Target: Trigger factor, PPIase FKBP-type domain, from Frankia alni.

Target sequence: GDFVSLDLSAQADGKPIEGAEATGLSYEVGSGNLIEGLDEAIVGAADGESRTFTTELLAGDQAGQQAEVTATVRGVKEKELP

Starting binder, a 70-residue minibinder: SEEAQLRLVRIAAENGSSAFFLPLLQAQRIANGEVSYEEAEEILDDIEEKNGDLPEEFIEAFRELIEALR

Computed backbone of the complex, before any changes:
């Protein structure tokens, strides 16, 4: 899959999860290994498009809790390397 | 440090666990310069405390991100 730059944020029970906001995270689309549901949510998203999905957190203060994750696609990176 | 961030993402992928999600978001905040060196060390300590089974190579890559703040 292609690499994308993602802006991610997560909320639990309608509250922002502290420290669960990030910009510019590089992710290989289709890898399936960052968090459940992310690949399906961002498939077909255009640059600048946001997708929201719900998943279960497995660690941290919110372990075992459902989280609403919003992913914004910032751009598609090609696999070009120097 | 972008290289260190990508390494963290790949290590998480190799272990196939959503438990890395929040640590990876924190790592990106560190890579973006959003936290001080001292805060970043506290973040890693908290991650290790709450996620006792993290691979050593994940911790090492995380420390590389933190050292870049010096």
């Amino acid at each position: 899959g292609d690499f994308v730059s993602l802006d991610l944020s997560a909320q639990a029970d309608g509250k922002p999860i502290e420290g669960a906001e990030a910009t510019g995270l590089s992710y290989e689309v289709g890898s399936g290994n960052l968090i459940e549901g992310l690949d399906e949510a961002i498939v077909g998203a255009a640059d600048g498009e946001s997708r929201t999905f719900t998943t279960e957190l497995l660690a941290g203060d919110q372990a075992g809790q459902q989280a609403e994750v919003t992913a914004t696609v910032r751009g598609v990176k090609e696999k070009e390397l120097p | 440090s972008e290289e260190a961030q990508l390494r963290l993402v790949r290590i998480a992928a190799e272990n196939g666990s959503s438990a890395f999600f929040l640590p990876l978001l924190q790592a990106q905040r560190i890579a973006n310069g959003e936290v001080s060196y001292e805060e970043a060390e506290e973040i890693l300590d908290d991650i290790e405390e709450k996620n006792g089974d993290l691979p050593e190579e994940f911790i090492e890559a995380f420390r590389e991100l933190i050292e870049a703040l010096r």

Every structure and every binding outcome below was computed; none was measured in an experiment.

### Trial 1: positions 9 and 19

How does the Val9→Glu/Ala19→Val candidate stack up against the parent, here the starting design, on predicted binding? In the parent, the binder's Val9 (helix 1) lightly touches the target's Ser26, and its Ala19 (helix 2) lightly touches target Leu58 and Ala59.

Result: Behind it, by prediction, so the parent stays. The model finds no placement of this candidate that it trusts, so new contacts can't be read. One plausible factor is the charge that Glu9 brings to a spot held by a greasy side chain, but the two substitutions were not separated.

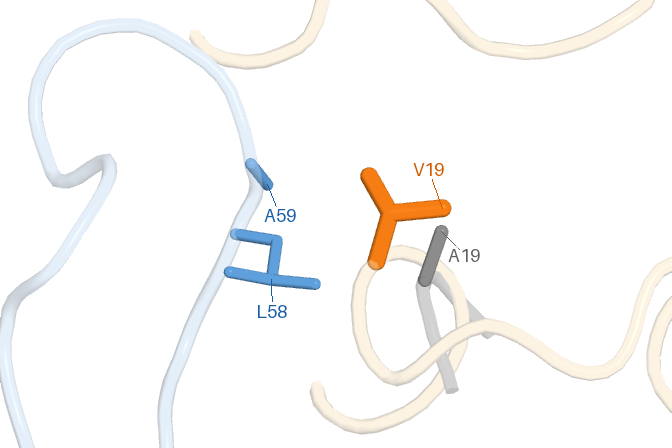
Ala19→Val near target Leu58 and Ala59, with the old side chain in gray, the new one in orange and the target's residues in blue. Throughout, dashed lines are the polar contacts of just the one model drawn; the description keeps to bonds found in a majority of the models.

### Trial 2: positions 6 and 9

If you tried Leu6→Gln/Val9→Ile in the binder, what outcome for predicted binding would you anticipate? Both residues lie on helix 1. Leu6 packs against target Ser26, and Val9 only grazes that same serine.

Result: An improvement is predicted, and this candidate becomes the parent. The Gln6 side chain now hydrogen-bonds to the backbone of target Ser26, while Ile9 packs against target Asn33. Binder Asn51 also gains a hydrogen bond to the backbone of Gly60. A likely reason is that a polar side chain can satisfy a polar backbone, while the larger Ile reaches more surface; the share of each is unknown.

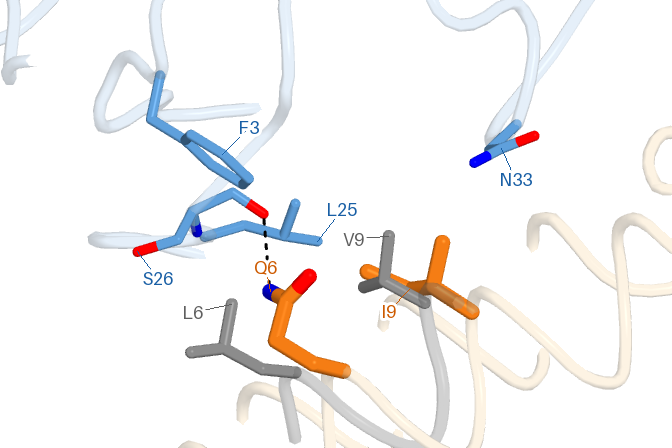
Leu6→Gln and Val9→Ile beside target Phe3, Leu25, Ser26 and Asn33.

### Trial 3: positions 18, 22 and 26

Briefly: Ser18→Asn/Leu22→Val/Gln26→Arg and predicted binding? All three sit on helix 2. In the parent, Ser18 packs on target Leu58, Leu22 on target Ile17, and Gln26 on target Gly19.

Result: Improves it, according to the model, and the parent changes again. The Asn18 side chain hydrogen-bonds to Thr55 and to the backbones of Glu36 and Glu56; its own backbone bonds with that of Leu58, and it packs on Ile35, Glu36 and Leu58. Val22 shifts to Ala20, and Arg26 stays on Gly19. Hydrogen bonds from binder Gln28, Asn32 and Asn51 are lost, though Asn32 keeps one to the backbone of Thr23. The amide of Asn18, suited to several polar partners, probably helps, but the trio was tested together.

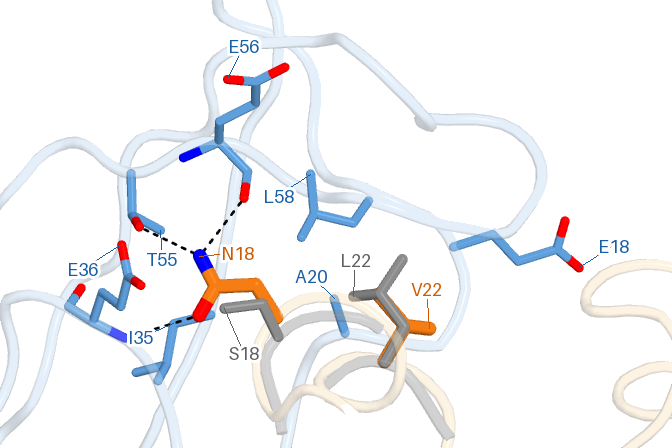
Ser18→Asn and Leu22→Val among target Glu18, Ala20, Ile35, Glu36, Thr55, Glu56 and Leu58.

### Trial 4: positions 9 and 24

Does Ile9→Gln/Leu24→Trp improve predicted binding to the target? Ile9 packs on target Leu25 and Asn33. Leu24, on helix 2, packs on target Leu34.

Result: No, it makes predicted binding much worse, and the parent is kept. Gln9 does little more than brush Tyr27. Trp24 holds Leu34 and adds Leu25, yet the hydrogen bond from Gln6 to Ser26 disappears. Losing the greasy side chain at position 9 may matter, since Gln is polar, but Trp24 could also contribute.

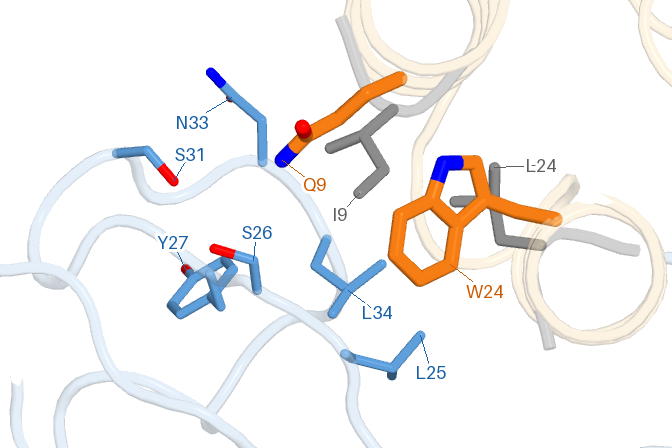
Ile9→Gln and Leu24→Trp near target Leu25, Ser26, Tyr27, Ser31, Asn33 and Leu34.

### Trial 5: positions 25 and 51

How does the Leu25→Ile/Asn51→Arg candidate compare with the parent on predicted binding? Leu25, on helix 2, packs on target Leu8, Ala20 and Ala22. Asn51, on helix 3, lightly touches target Ala59 and Gly60.

Result: Far behind it in the prediction, so the parent stands. Ile25 keeps Ala20 and Ala22 and adds Glu21, but loses Leu8, which binder Phe21 now touches instead. Arg51 packs on Ala59, while Lys50 no longer packs on Asp61. These modest changes do not account for so large a drop.

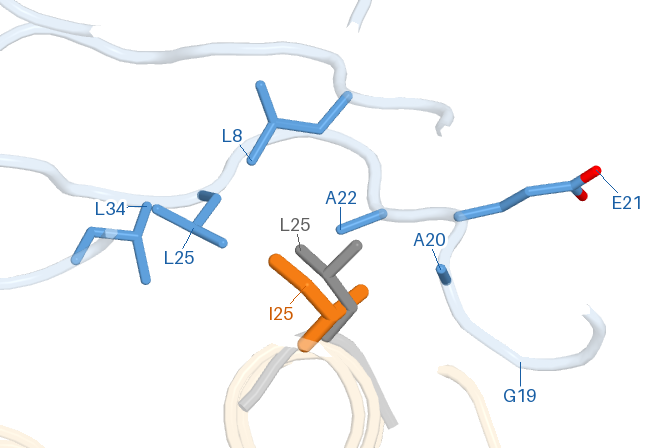
Leu25→Ile beside target Leu8, Gly19, Ala20, Glu21, Ala22, Leu25 and Leu34.

### Trial 6: positions 4 and 67

If you tried Ala4→Pro/Glu67→Asp, what would you anticipate for predicted binding? Ala4 is near the start of helix 1 and Glu67 is on helix 4. Neither has a lasting contact with the target.

Result: A large improvement is predicted, and this candidate becomes the parent. Pro4 and Asp67 do not touch the target either, so the contacts leave the gain unexplained. Proline is often well tolerated in the first turn of a helix, so an effect on the binder's own fold is possible, but nothing here shows it.

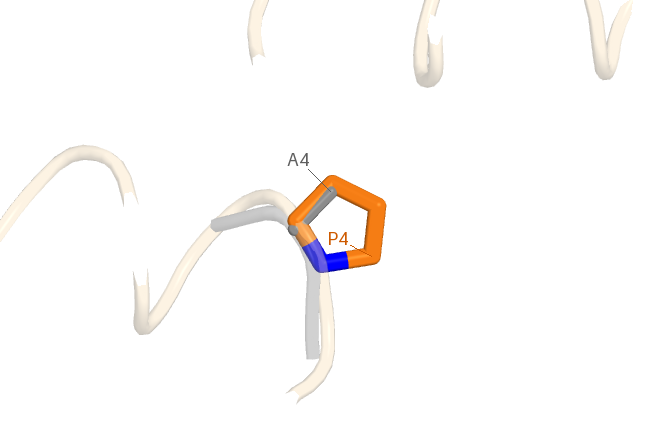
Ala4→Pro, with no target residue close enough to be drawn.

### Trial 7: positions 9, 18 and 32

Briefly: Ile9→Asn/Asn18→His/Asn32→His and predicted binding? Ile9 packs on target Leu25 and Asn33. Asn18 has its hydrogen bonds to Thr55, Glu36, Glu56 and Leu58. The Asn32 side chain, on helix 2, hydrogen-bonds to the backbone of target Thr23.

Result: Impairs it severely, the model predicts, and the parent is retained. Asn9 has no steady contact. His18 keeps only the bond to the backbone of Glu36, along with its packing, and His32 merely grazes Thr23 and Gly24. The likely cost is in lost packing and lost hydrogen bonds, spread over three positions.

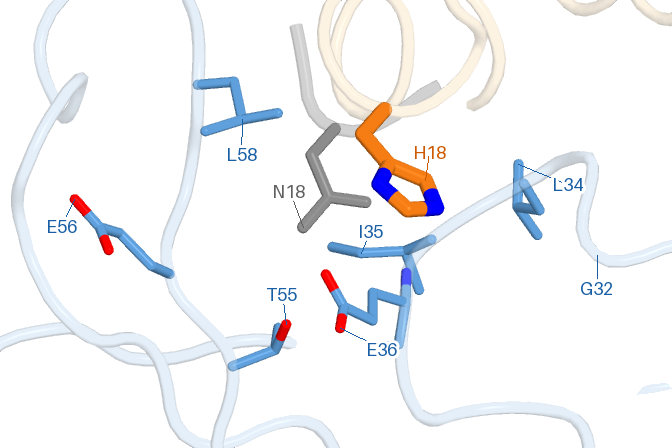
Asn18→His near target Gly32, Leu34, Ile35, Glu36, Thr55, Glu56 and Leu58.

### Trial 8: positions 3 and 45

Does Glu3→Tyr/Asp45→Glu improve predicted binding? Glu3 is in the loop before helix 1 and Asp45 is on helix 3; neither steadily contacts the target.

Result: No, predicted binding gets worse, and the parent remains. Tyr3 and Glu45 make no steady contact either, so the interface offers no explanation.

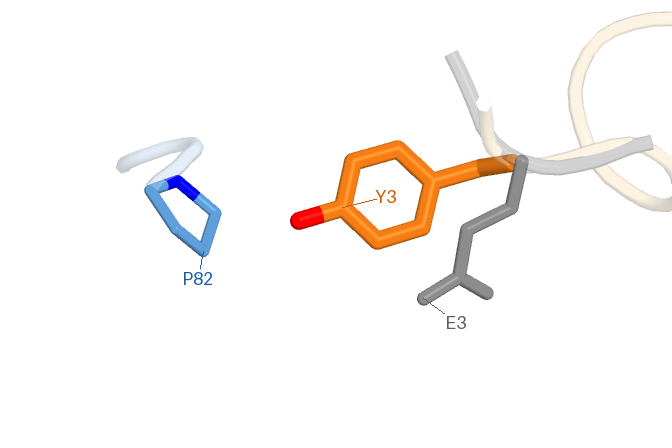
Glu3→Tyr, with target Pro82 drawn nearby.

### Trial 9: positions 19 and 29

How does the Ala19→Arg/Arg29→Lys candidate stack up against the parent on predicted binding? Both positions are on helix 2. Ala19 packs on target Leu58, and Arg29 on target Ala22.

Result: Behind it, in the model's view, so nothing is carried forward. Arg19 still packs on Leu58. Lys29 forms a salt bridge with Glu21 and a hydrogen bond to its backbone, but binder Lys50 loses its salt bridge with Asp61. One ion pair gained for another lost may help explain why the new one brings no overall benefit.

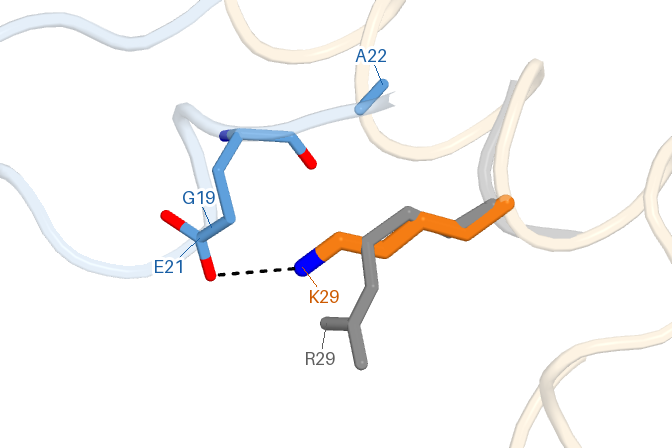
Arg29→Lys beside target Gly19, Glu21 and Ala22.

### Trial 10: positions 18, 19 and 29

If you tried Asn18→Phe/Ala19→Trp/Arg29→Asn, what outcome for predicted binding would you anticipate? Asn18 supplies its hydrogen-bond cluster, Ala19 packs on target Leu58, and Arg29 packs on target Ala22.

Result: A steep decline is predicted, and the parent stays. Phe18 only skims Gly32 and Leu34. Trp19 packs on Leu58 and Ala59, and Asn29 hydrogen-bonds to the backbone of Glu21. Phe cannot replace the side-chain hydrogen bonds of Asn18, a probable part of the loss.

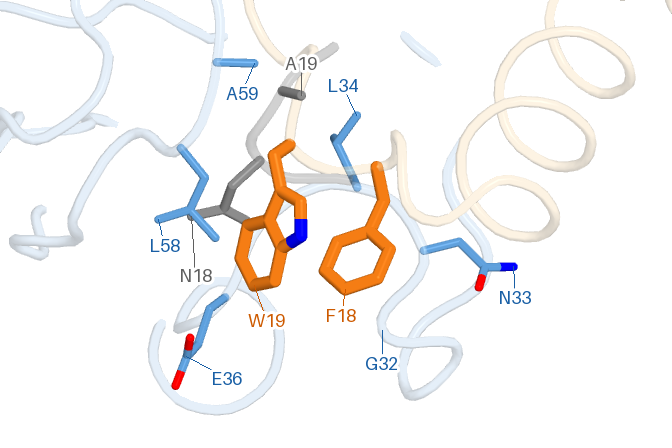
Asn18→Phe and Ala19→Trp near target Gly32, Asn33, Leu34, Glu36, Leu58 and Ala59, with the old binder laid onto the new pose.

### Trial 11: positions 3 and 19

Briefly: Glu3→Tyr/Ala19→Arg and predicted binding? Glu3 has no steady target contact; Ala19 packs on target Leu58.

Result: Impairs it, by prediction, and the parent is unchanged. Tyr3 still contacts nothing steadily, while Arg19 packs on both Leu58 and Ala59. The added contact does not explain the decline.

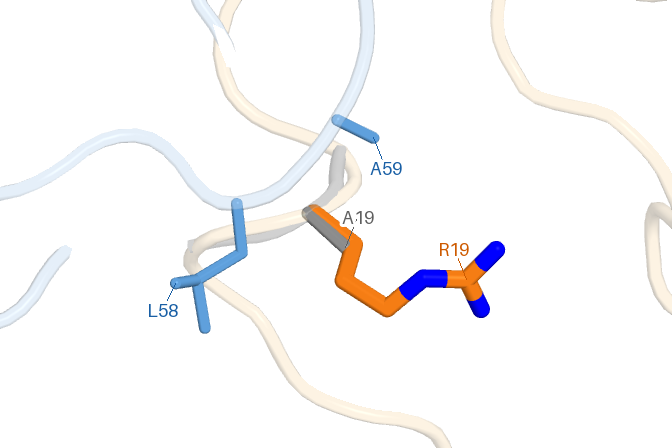
Ala19→Arg beside target Leu58 and Ala59.

### Trial 12: positions 3 and 29

Does Glu3→Tyr/Arg29→Lys improve predicted binding to the target? Glu3 is free of steady contact, and Arg29 packs on target Ala22.

Result: No, the prediction is worse, and the parent is kept. Lys29 again pairs with Glu21 through a salt bridge and a hydrogen bond to its backbone. Tyr3 adds no steady contact. The visible gains at position 29 leave the poorer outcome unexplained.

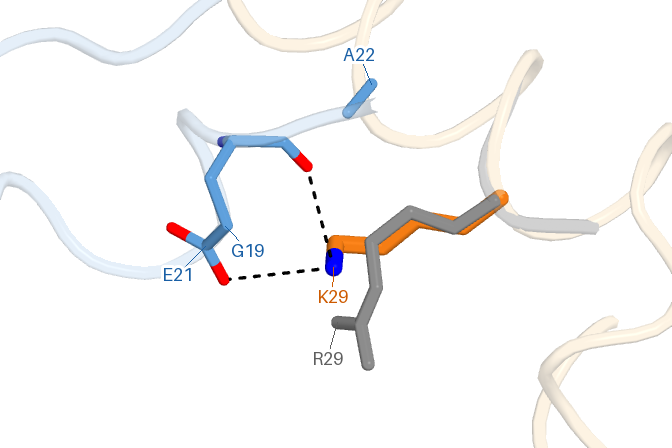
Arg29→Lys near target Gly19, Glu21 and Ala22.

### Trial 13: positions 26 and 32

How does the Arg26→Ser/Asn32→Gln candidate compare with the parent on predicted binding? Arg26 packs on target Gly19, and the Asn32 side chain hydrogen-bonds to the backbone of target Thr23.

Result: Far behind it, the model predicts, so the parent holds. Ser26 hardly reaches Gly19, and Gln32 only grazes Thr23 and Gly24. Binder Gln28 picks up a hydrogen bond to the backbone of Thr23, without rescuing the outcome. Serine's smaller size probably costs packing, and Gln32 keeps the amide but not its bond.

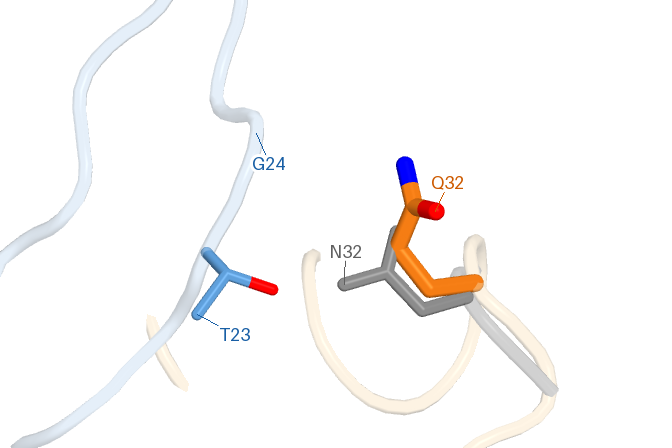
Asn32→Gln beside target Thr23 and Gly24.

### Trial 14: positions 18, 19 and 21

If you tried Asn18→Asp/Ala19→Glu/Phe21→Tyr, what would you anticipate for predicted binding? Asn18 holds its hydrogen bonds, Ala19 packs on target Leu58, and Phe21 packs on target Leu34, Ile35, Leu57 and Val69.

Result: A large decline is predicted, and the parent stays. The model cannot place this candidate reliably, so its contacts are unknown. Two new negative charges near target Glu36 and Glu56 could be unfavorable, though Tyr21 may also play a part.

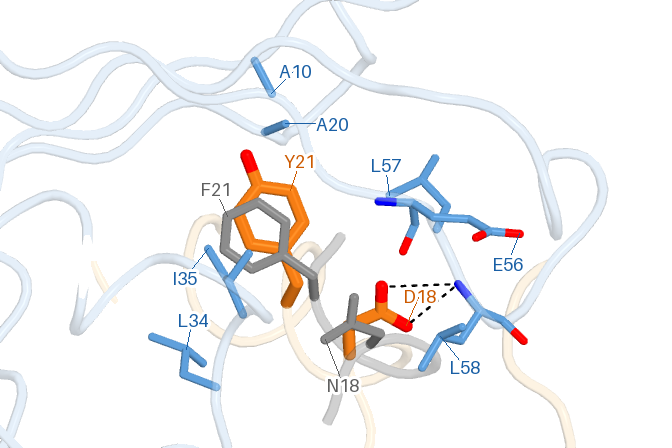
Asn18→Asp and Phe21→Tyr among target Ala10, Ala20, Leu34, Ile35, Glu56, Leu57 and Leu58.

### Trial 15: positions 19 and 31

Briefly: Ala19→Arg/Ala31→Leu and predicted binding? Ala19 packs on target Leu58. Ala31, also on helix 2, has no steady target contact.

Result: Impairs it, according to the model, and the parent remains. Arg19 packs on Leu58 and Ala59, and Leu31 contacts nothing steadily. Elsewhere, Ile9 loses Leu25, and Asn18 loses its backbone bond with Leu58. Those losses may contribute, but which substitution causes them is unclear.

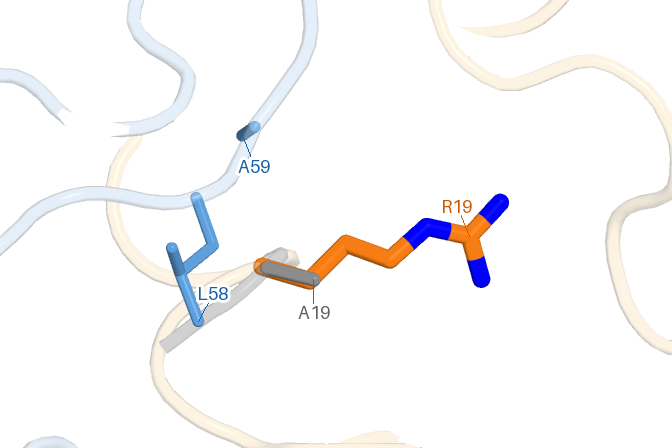
Ala19→Arg near target Leu58 and Ala59.

### Trial 16: positions 17 and 32

Does Ser17→Thr/Asn32→Asp improve predicted binding? Ser17, at the start of helix 2, lightly touches target residues 32 to 36. Asn32 hydrogen-bonds to the backbone of target Thr23.

Result: No, it makes predicted binding worse, and the parent is retained. Thr17 packs on Asn33 and Leu34, but Asp32 only grazes Thr23, and Ile9 loses Leu25. The missing hydrogen bond at position 32 is a reasonable suspect.

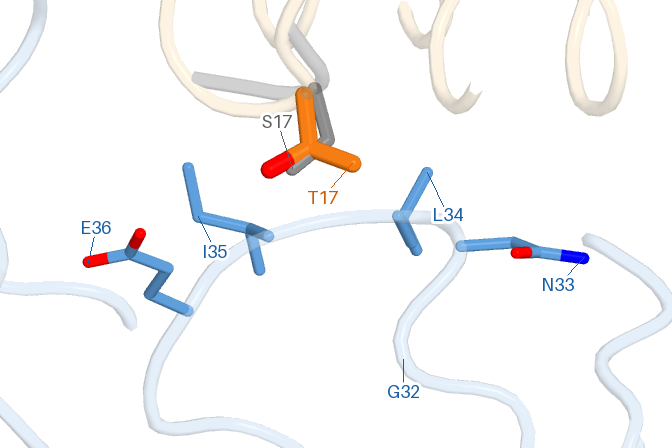
Ser17→Thr beside target Gly32, Asn33, Leu34, Ile35 and Glu36.

### Trial 17: positions 17 and 26

How does the Ser17→Met/Arg26→Ser candidate stack up against the parent on predicted binding? Ser17 lightly touches target residues 32 to 36, and Arg26 packs on target Gly19.

Result: Far behind it, by prediction, and the parent stands. Met17 packs on Asn33 and Leu34, while Ser26 barely meets Gly19. Gln6 loses its hydrogen bond to Ser26, Ile9 loses Leu25, and Ala13 loses Asn33. The larger Met may disturb the neighboring helix 1 contacts, but Ser26 changed at the same time.

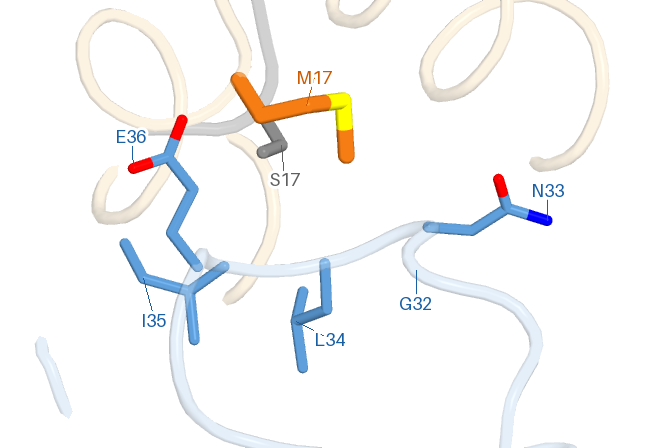
Ser17→Met near target Gly32, Asn33, Leu34, Ile35 and Glu36.

### The best design and what this target wants

The overall best is the candidate from Trial 6, predicted to bind far better than the starting design.

Final binder: SEEPQQRLIRIAAENGSNAFFVPLLRAQRIANGEVSYEEAEEILDDIEEKNGDLPEEFIEAFRELIDALR

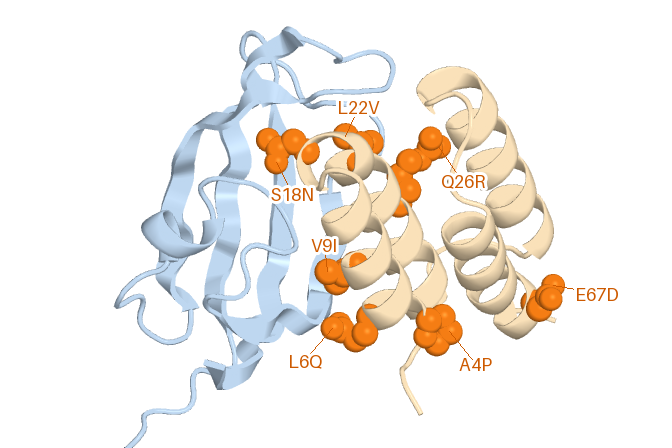
The whole final complex, with the target in pale blue, the binder in pale orange and the side chains that differ from the start as orange spheres.

The predictions favor a binder whose helix 2 carries most of the interface. Phe21, Leu24 and Leu25 supply greasy packing against the target's Leu8, Leu34, Ile35, Leu57 and Val69. Around them, polar side chains meet exposed backbone: Asn18 at Glu36 and Glu56, Asn32 at Thr23, and Gln6, on helix 1, at Ser26. Lys50 on helix 3 pairs with Asp61.

Position 9 appears to want a greasy side chain: Ile was part of a gain, while Glu, Gln and Asn all came with losses. Asn looks best at 18, where His, Phe and Asp all accompanied large declines, and at 32, where His, Gln and Asp each lost the hydrogen bond. A small Ala seems preferable at 19, since Val, Arg, Trp and Glu all fared worse. Arg is favored at 26 over Ser, and at 29 over Lys or Asn, even though Lys gains a salt bridge. Tyr at 3 is best avoided, for reasons the contacts do not reveal.

All of these lessons come from combined substitutions, so each is a lead to test singly. The largest gain came from residues that never touch the target, a reminder that counting contacts alone can mislead.